Researcher: The target is a bacterial lipocalin-like domain-containing protein, with this sequence: MAVLQYSRAEDQAVIDVVSDTPDALDPTSLLGTWMNTNGASGGMAKVILTLKDGALTVRVIGADEPEPHDWGEITAAVYAKSVDSKDGMAFSATYDFGFMATHLQANVKQGVLVIASFTRFKDDSGRANYFVREFFYQP

The starting design is a 79-residue minibinder: MSEETIKKVVKFLMMVIEFIKESKENGSEENRPDIKSLIIMAMKLALEMMKELEEEGEEVDEDLKKARQILQELLEEFF

This is the structural model for those sequences.
Amino acid sequence: MAVLQYSRAEDQAVIDVVSDTPDALDPTSLLGTWMNTNGASGGMAKVILTLKDGALTVRVIGADEPEPHDWGEITAAVYAKSVDSKDGMAFSATYDFGFMATHLQANVKQGVLVIASFTRFKDDSGRANYFVREFFYQP
Amino acid sequence: MSEETIKKVVKFLMMVIEFIKESKENGSEENRPDIKSLIIMAMKLALEMMKELEEEGEEVDEDLKKARQILQELLEEFF
């Protein structure tokens, strides 16, 4: 029969573990559905950021041409603005489509998600690698 | 949505845009939080109004489209 019994503080504190490990970053400012401020963008129409199994998941919905294209879910790395912050306000992630790869670097500032997108073509099509910055808001 | 309401909002958006441009030209610091907040608030208003017009099946006013585009340029400059 298990009897729950608290221990005295002194029994518990012989060696107090000084946590040098930063707490997990709080990704709250990143989470949600983000819509492109430019409706004429040919790139990303919508970006959905969610927590799944404790990790930030990115899902991009590509621009409508001729229909929304779901890029699928990938895992992102989360960053704070400094070593002293627990506010997870930035992320990076890479989509690999085979014939090309698109690397995302993003941050939130004052309610705007800014995404720097770097696309490299891995085929022999002759298409140039390119960079674009896009801006997103929560409706 | 009434045409009068659209014209009033466009006038307001253009006044905000003018204020931001004057602040920039007069040597005001571009990274001021109050200026960034104004850009965001104006952009959200423009986008919401455009969304409402589209949901009503109405064509989006050309001056509203222009205001949104100018705000887009300011947003890209300040952020």

Where does it sit?

Modeller: Against target strand residues K109, V112, V114, R133, F135 and Y137, and loop residues T37 to A40 and Q110. The binder's second helix presents K36, I40, M43 and L47, its third presents R68, Q72, L75 and E76, and F79 ends the chain. All structures and binding effects here are computed, not measured.

Researcher: What happens when the binder takes K36S and L75E?

Modeller: Predicted binding is reduced. K36 lies against target Q110, near the like charge of K109, while L75 rests on target F135. The variant cannot be placed reliably. A carboxylate probably suits that aromatic surface poorly, but either mutation could be responsible.

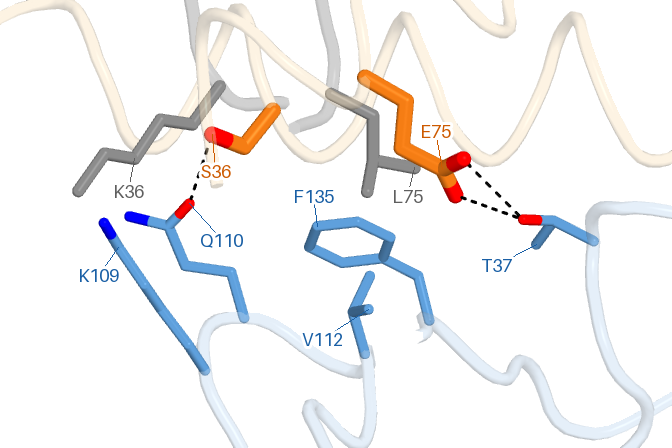
L75E and K36S near target K109, Q110 and F135, with old side chains gray, new ones orange and target residues blue. Only one of the repeated predictions is pictured each time, with dashes for its possible hydrogen bonds; the discussion ignores those that don't recur across predictions.

Researcher: And E76D alone, on the third helix?

Modeller: It is expected to be a weaker binder. E76 leans on target F135, and with aspartate the binding arrangement becomes uncertain. The charge is the same, so the shorter reach is the likely problem.

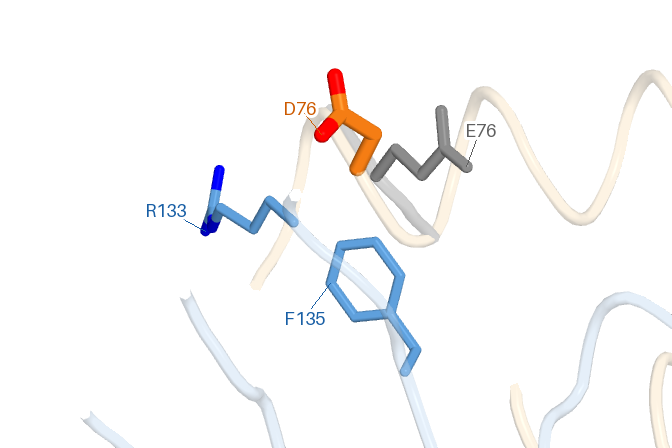
E76D beside target R133 and F135.

Researcher: How about L47I with F79T?

Modeller: The pair is predicted to destabilize the complex greatly. L47 covers target T37 and Y137, while F79 lies against K109 and V112, its backbone hydrogen bonding to R133. No dependable placement emerges. Threonine offers far less nonpolar surface than phenylalanine, though isoleucine's different branching may also matter.

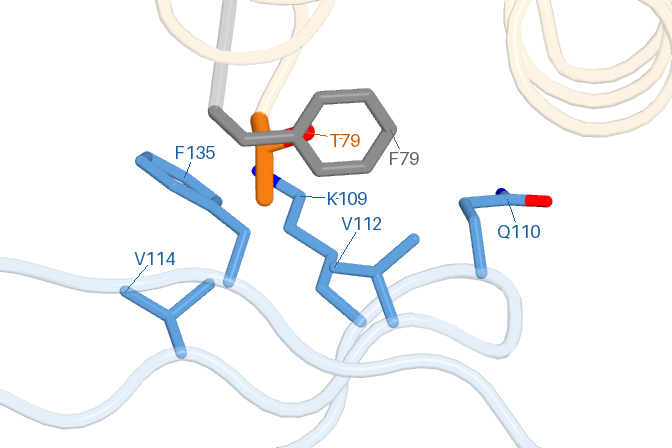
F79T near target K109, V112, V114 and F135.

Researcher: The next step is A46H and E54K, both on the second helix.

Modeller: Predicted binding is greatly improved, and this becomes the best design so far. Neither position holds a lasting contact with the target, before or after. Elsewhere, binder M43 gains contact with target Y137, and the backbone of E76 hydrogen bonds to R133. R68 trades its hydrogen bond to the T37 backbone for contact with A40, and Q72 stops packing against T37. The effect seems indirect, and neither mutation can be credited alone.

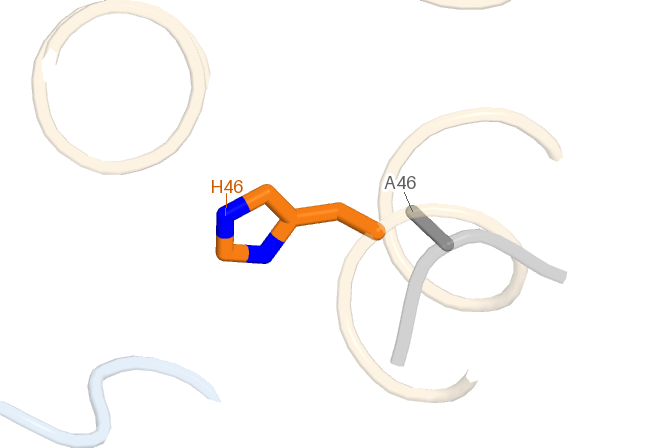
A46H, with no target residue close enough to be drawn.

Researcher: On that new background, what do R68K and F78I do?

Modeller: They give what is expected to be a much weaker binder, with no clear position on the target. R68 rests against target A40, and F78 only grazes K109. Lysine keeps the charge but lacks arginine's flat guanidinium group, while isoleucine removes a ring that might support the binder's own fold.

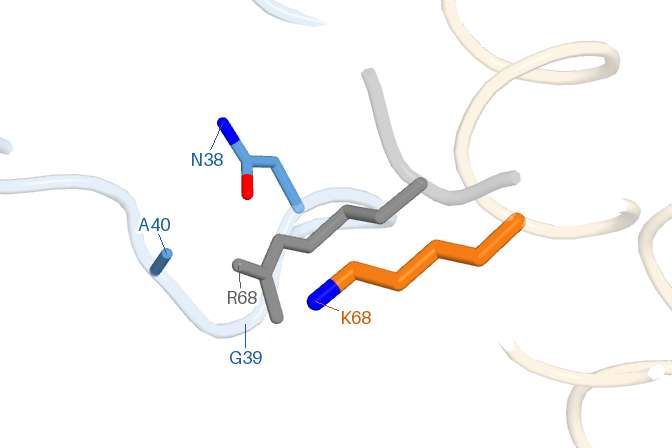
R68K near target N38, G39 and A40.

Researcher: Suppose F78I is paired with E76D instead.

Modeller: Predicted binding is again sharply reduced, and the placement is unreliable. In the best design so far, E76 forms a salt bridge with target R133 and touches F135. Aspartate may struggle to do both, consistent with its earlier result, but the share due to F78I is unknown.

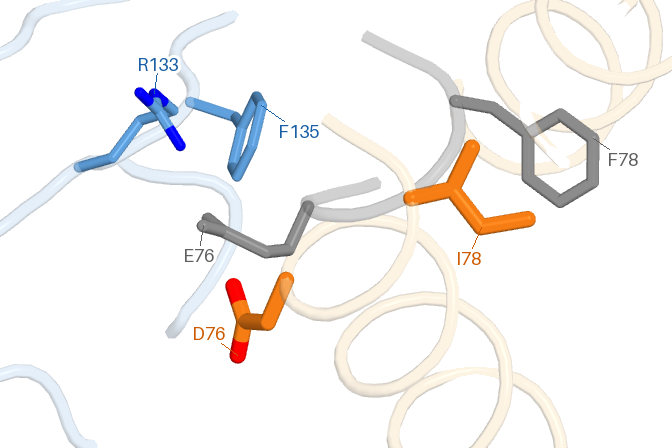
E76D and F78I with target R133 and F135.

Researcher: What about L75I and F79Y?

Modeller: Together they are predicted to destabilize the complex strongly. L75 and F79 both meet target F135, with F79 also spanning K109 and V112. The variant's contacts cannot be trusted. Isoleucine branches closer to the backbone and tyrosine adds a hydroxyl, and either might disturb a close fit.

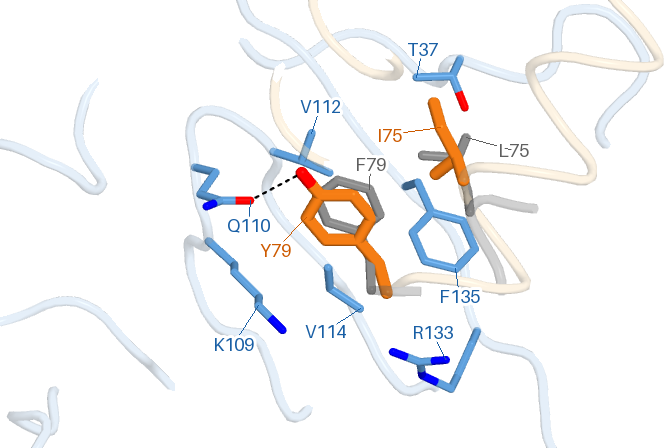
F79Y and L75I near target K109, V112, R133 and F135.

Researcher: And R68L with F79M?

Modeller: Expect a far weaker binder, for which no convincing arrangement is predicted. Leucine replaces the long, charged side chain beside target A40, and flexible methionine replaces the ring against K109, V112 and F135. Both newcomers are hydrophobic, so that property alone seems insufficient.

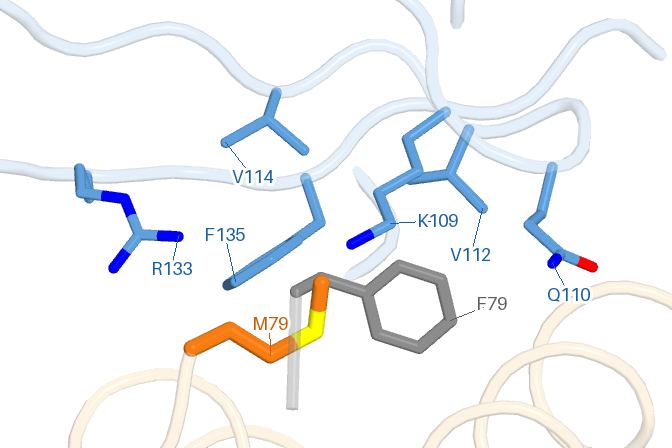
F79M near target K109, V112, V114 and F135.

Researcher: The next step puts in larger rings, L75F and F78W.

Modeller: Predicted binding is heavily reduced. L75 already contacts target F135, while F78 is marginal to the interface. The added bulk may crowd the target or the binder's own helices, but the modelled complex is too uncertain to say which.

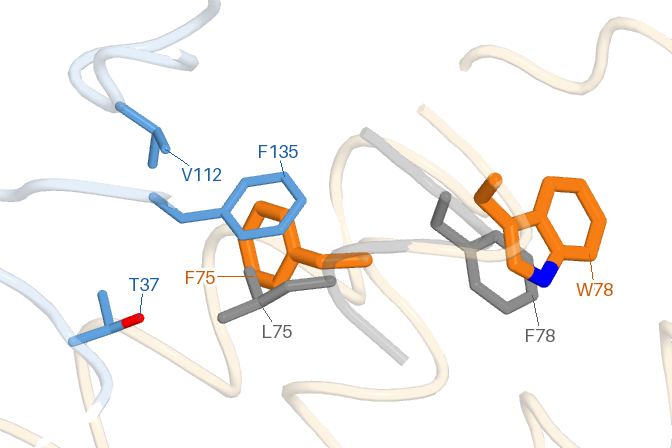
L75F and F78W with target T37, V112 and F135.

Researcher: What if L47E and F78K introduce charges?

Modeller: That is predicted to destabilize the complex severely, leaving no trustworthy placement. Glutamate takes over leucine's spot against target T37 and Y137, where shedding water would probably be costly. Lysine at 78 could also repel target K109.

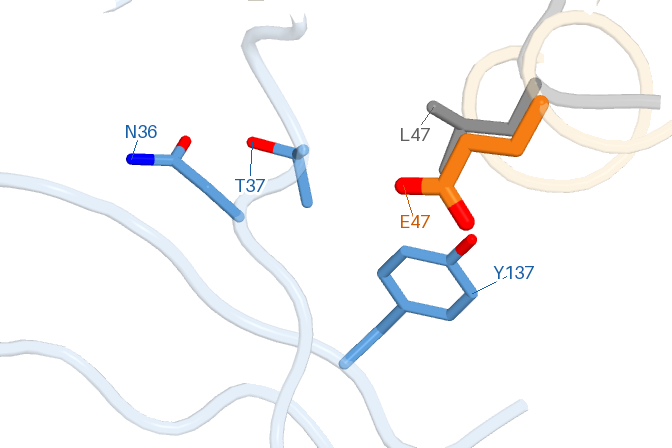
L47E, laid onto the earlier design's pose, near target N36, T37 and Y137.

Researcher: How do S37A and R68S fare?

Modeller: The result is expected to be a weaker binder. Binder S37 skims target Q110 and R68 meets A40, whereas neither smaller replacement stays in touch with the target. Binder Q72 gains a hydrogen bond to the target's T37 backbone, apparently without making up the loss.

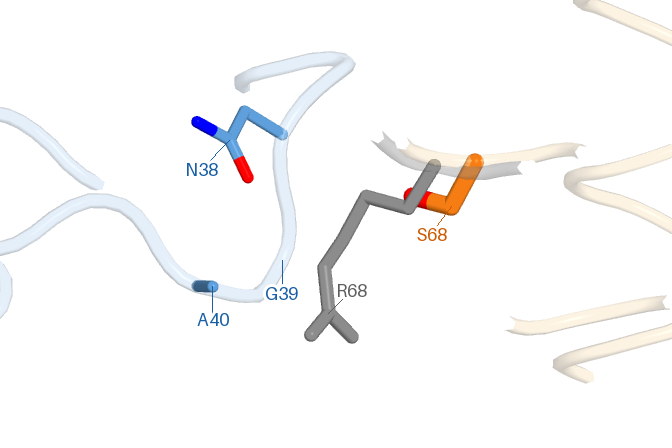
R68S near target N38, G39 and A40.

Researcher: And S37T with K66E?

Modeller: Predicted binding is essentially unchanged, so neither is kept. Threonine brushes target Q110 much as serine does. Position 66, on the third helix, stays clear of the target with either charge, which may explain why the reversal is tolerated.

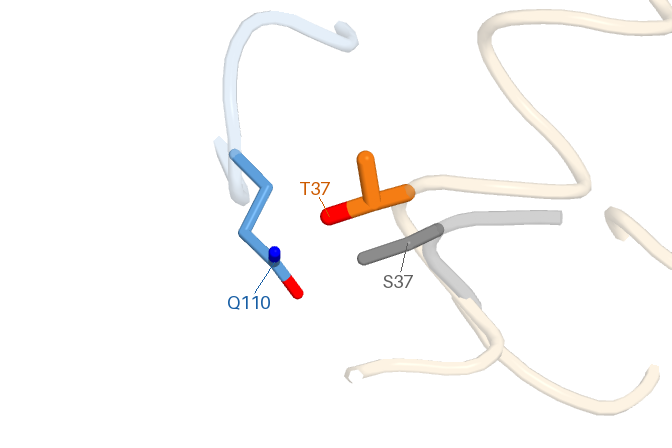
S37T beside target Q110.

Researcher: Back at position 76, what does E76Q do?

Modeller: It is predicted to stabilize the complex, and it is carried forward. Glutamine keeps the F135 contact and the hydrogen bond from its own backbone to target R133. In place of the salt bridge, its amide hydrogen bonds to both the side chain and backbone of R133, although binder M43 loses touch with Y137. An amide can donate as well as accept. Taken with E76D, this suggests that reach and hydrogen bonding matter more here than negative charge.

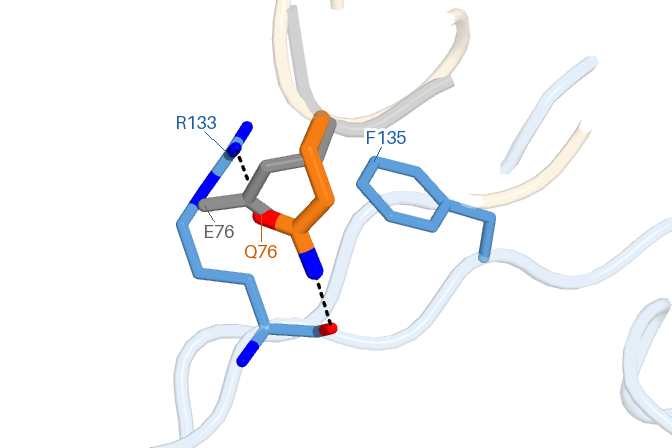
E76Q with target R133 and F135.

Researcher: The next step combines I40L and F79Y.

Modeller: Predicted binding is reduced. Leucine at 40 keeps target V112 but gives up isoleucine's contact with Q110, and binder K36 stops packing against K109. Tyrosine preserves phenylalanine's contacts and also reaches V114, while Q72 gains a hydrogen bond to the T37 backbone. The losses around K109 and Q110 may outweigh those gains, or the hydroxyl may be unwelcome.

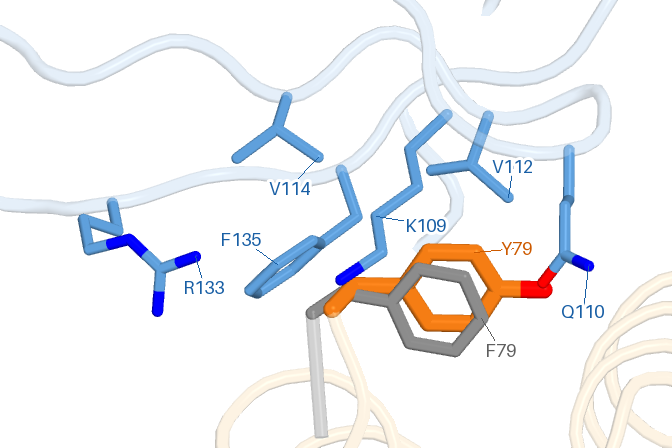
F79Y among target K109, V112, V114, R133 and F135.

Researcher: What about M15K, on the first helix, with K36R?

Modeller: This is expected to be a stronger binder, and both mutations join the best design so far. Position 15 stays away from the target. Arginine, like lysine, lies against target K109 and Q110 despite the like charge of K109. Binder S37 and the backbone of P33 now hydrogen bond to Q110, and M43 regains Y137. Arginine may help seat this end of the helix, though M15K could contribute indirectly.

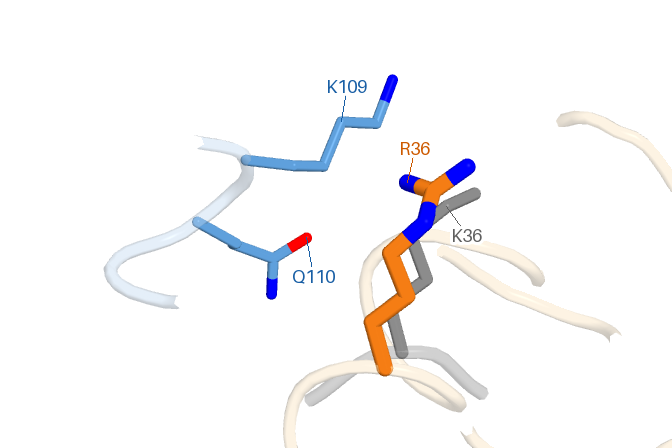
K36R beside target K109 and Q110.

Researcher: And F79V by itself?

Modeller: Predicted binding is drastically reduced. Valine retains target F135 but loses K109, V112 and the backbone hydrogen bond to R133. Binder P33 also loses its bond to Q110. This single change isolates position 79 and suggests that the ring bridges a patch too wide for valine.

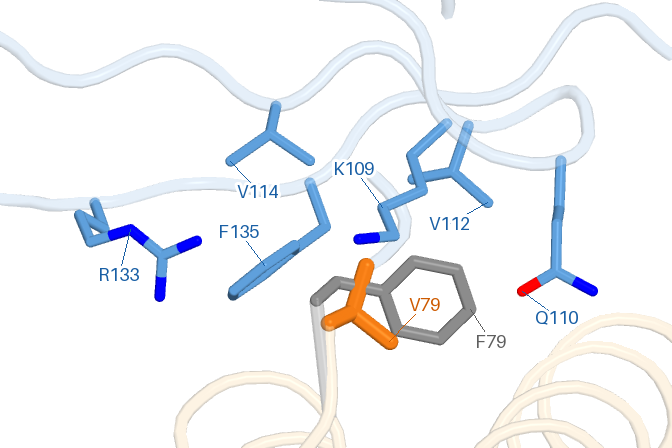
F79V near target K109, V112, R133 and F135.

Researcher: How about K7Q and I40V?

Modeller: They leave predicted binding about unchanged and are not adopted. Position 7, on the first helix, is off the interface in both forms. Valine at 40 only brushes target Q110 and V112, where isoleucine sits snugly, so some looseness seems tolerable there.

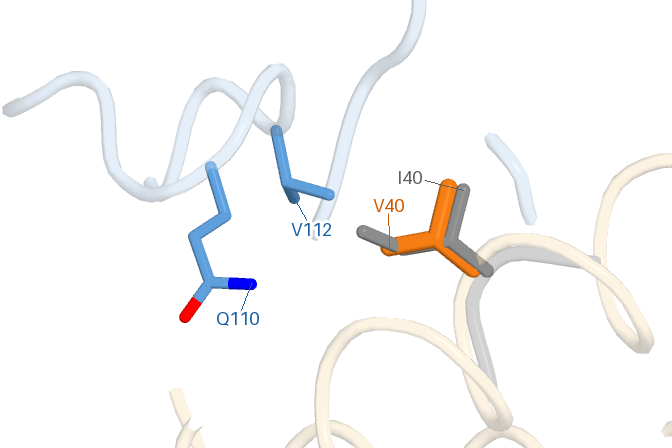
I40V next to target Q110 and V112.

Researcher: What do P33S and K44H do on the second helix?

Modeller: They are predicted to destabilize the complex. Serine keeps proline's backbone hydrogen bond to target Q110, and histidine reaches Y137, where lysine has no lasting contact. However, the backbone of binder Q76 loses its bond to R133. That distant loss hints at a shifted fit, but the local contacts do not explain the result.

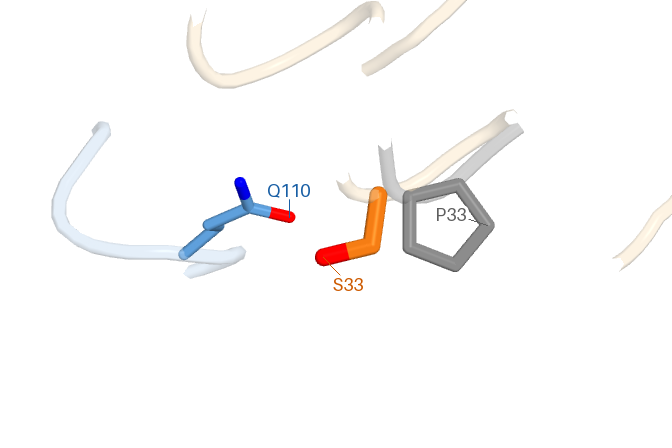
P33S beside target Q110.

Researcher: And M43Y with F79W?

Modeller: Expect a much weaker binder, whose position the predictions leave unresolved. M43 fits against target T37 and Y137, and F79 against K109, V112 and F135. Both replacements are bulkier and may overfill these spaces, though their effects cannot be separated.

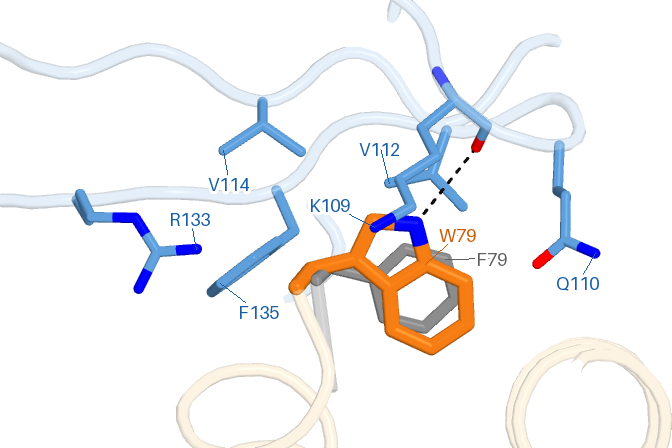
F79W near target K109, V112, R133 and F135.

Researcher: Which design is best overall?

Modeller: The one carrying M15K, K36R, A46H, E54K and E76Q. It is expected to be a much stronger binder than the start, and its interface is predicted with confidence: MSEETIKKVVKFLMKVIEFIKESKENGSEENRPDIRSLIIMAMKLHLEMMKELKEEGEEVDEDLKKARQILQELLQEFF

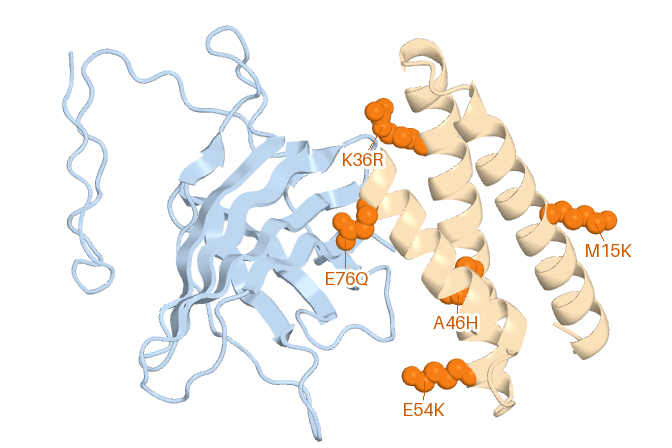
The final complex, with the target pale blue, the binder pale orange and side chains that differ from the start as orange spheres.

Researcher: So what does this target want from a binder?

Modeller: The predictions favor phenylalanine at binder position 79, spanning target K109, V112 and F135, and glutamine at 76, hydrogen bonding to R133. They favor medium-sized nonpolar side chains alongside: L75 on F135, M43 and L47 on T37 and Y137, and isoleucine or valine at 40 near V112. Around these, binder P33, R36 and S37 engage target Q110, Q72 hydrogen bonds to T37, and R68 rests on A40. Positions outside the interface deserve attention too, as A46H with E54K shows.

The predictions argue most directly against shrinking F79 or shortening residue 76 to aspartate. Other replacements of F79, changes to R68 or F78, and charge or extra bulk at the nonpolar contacts also fare poorly, though that evidence comes from paired mutations.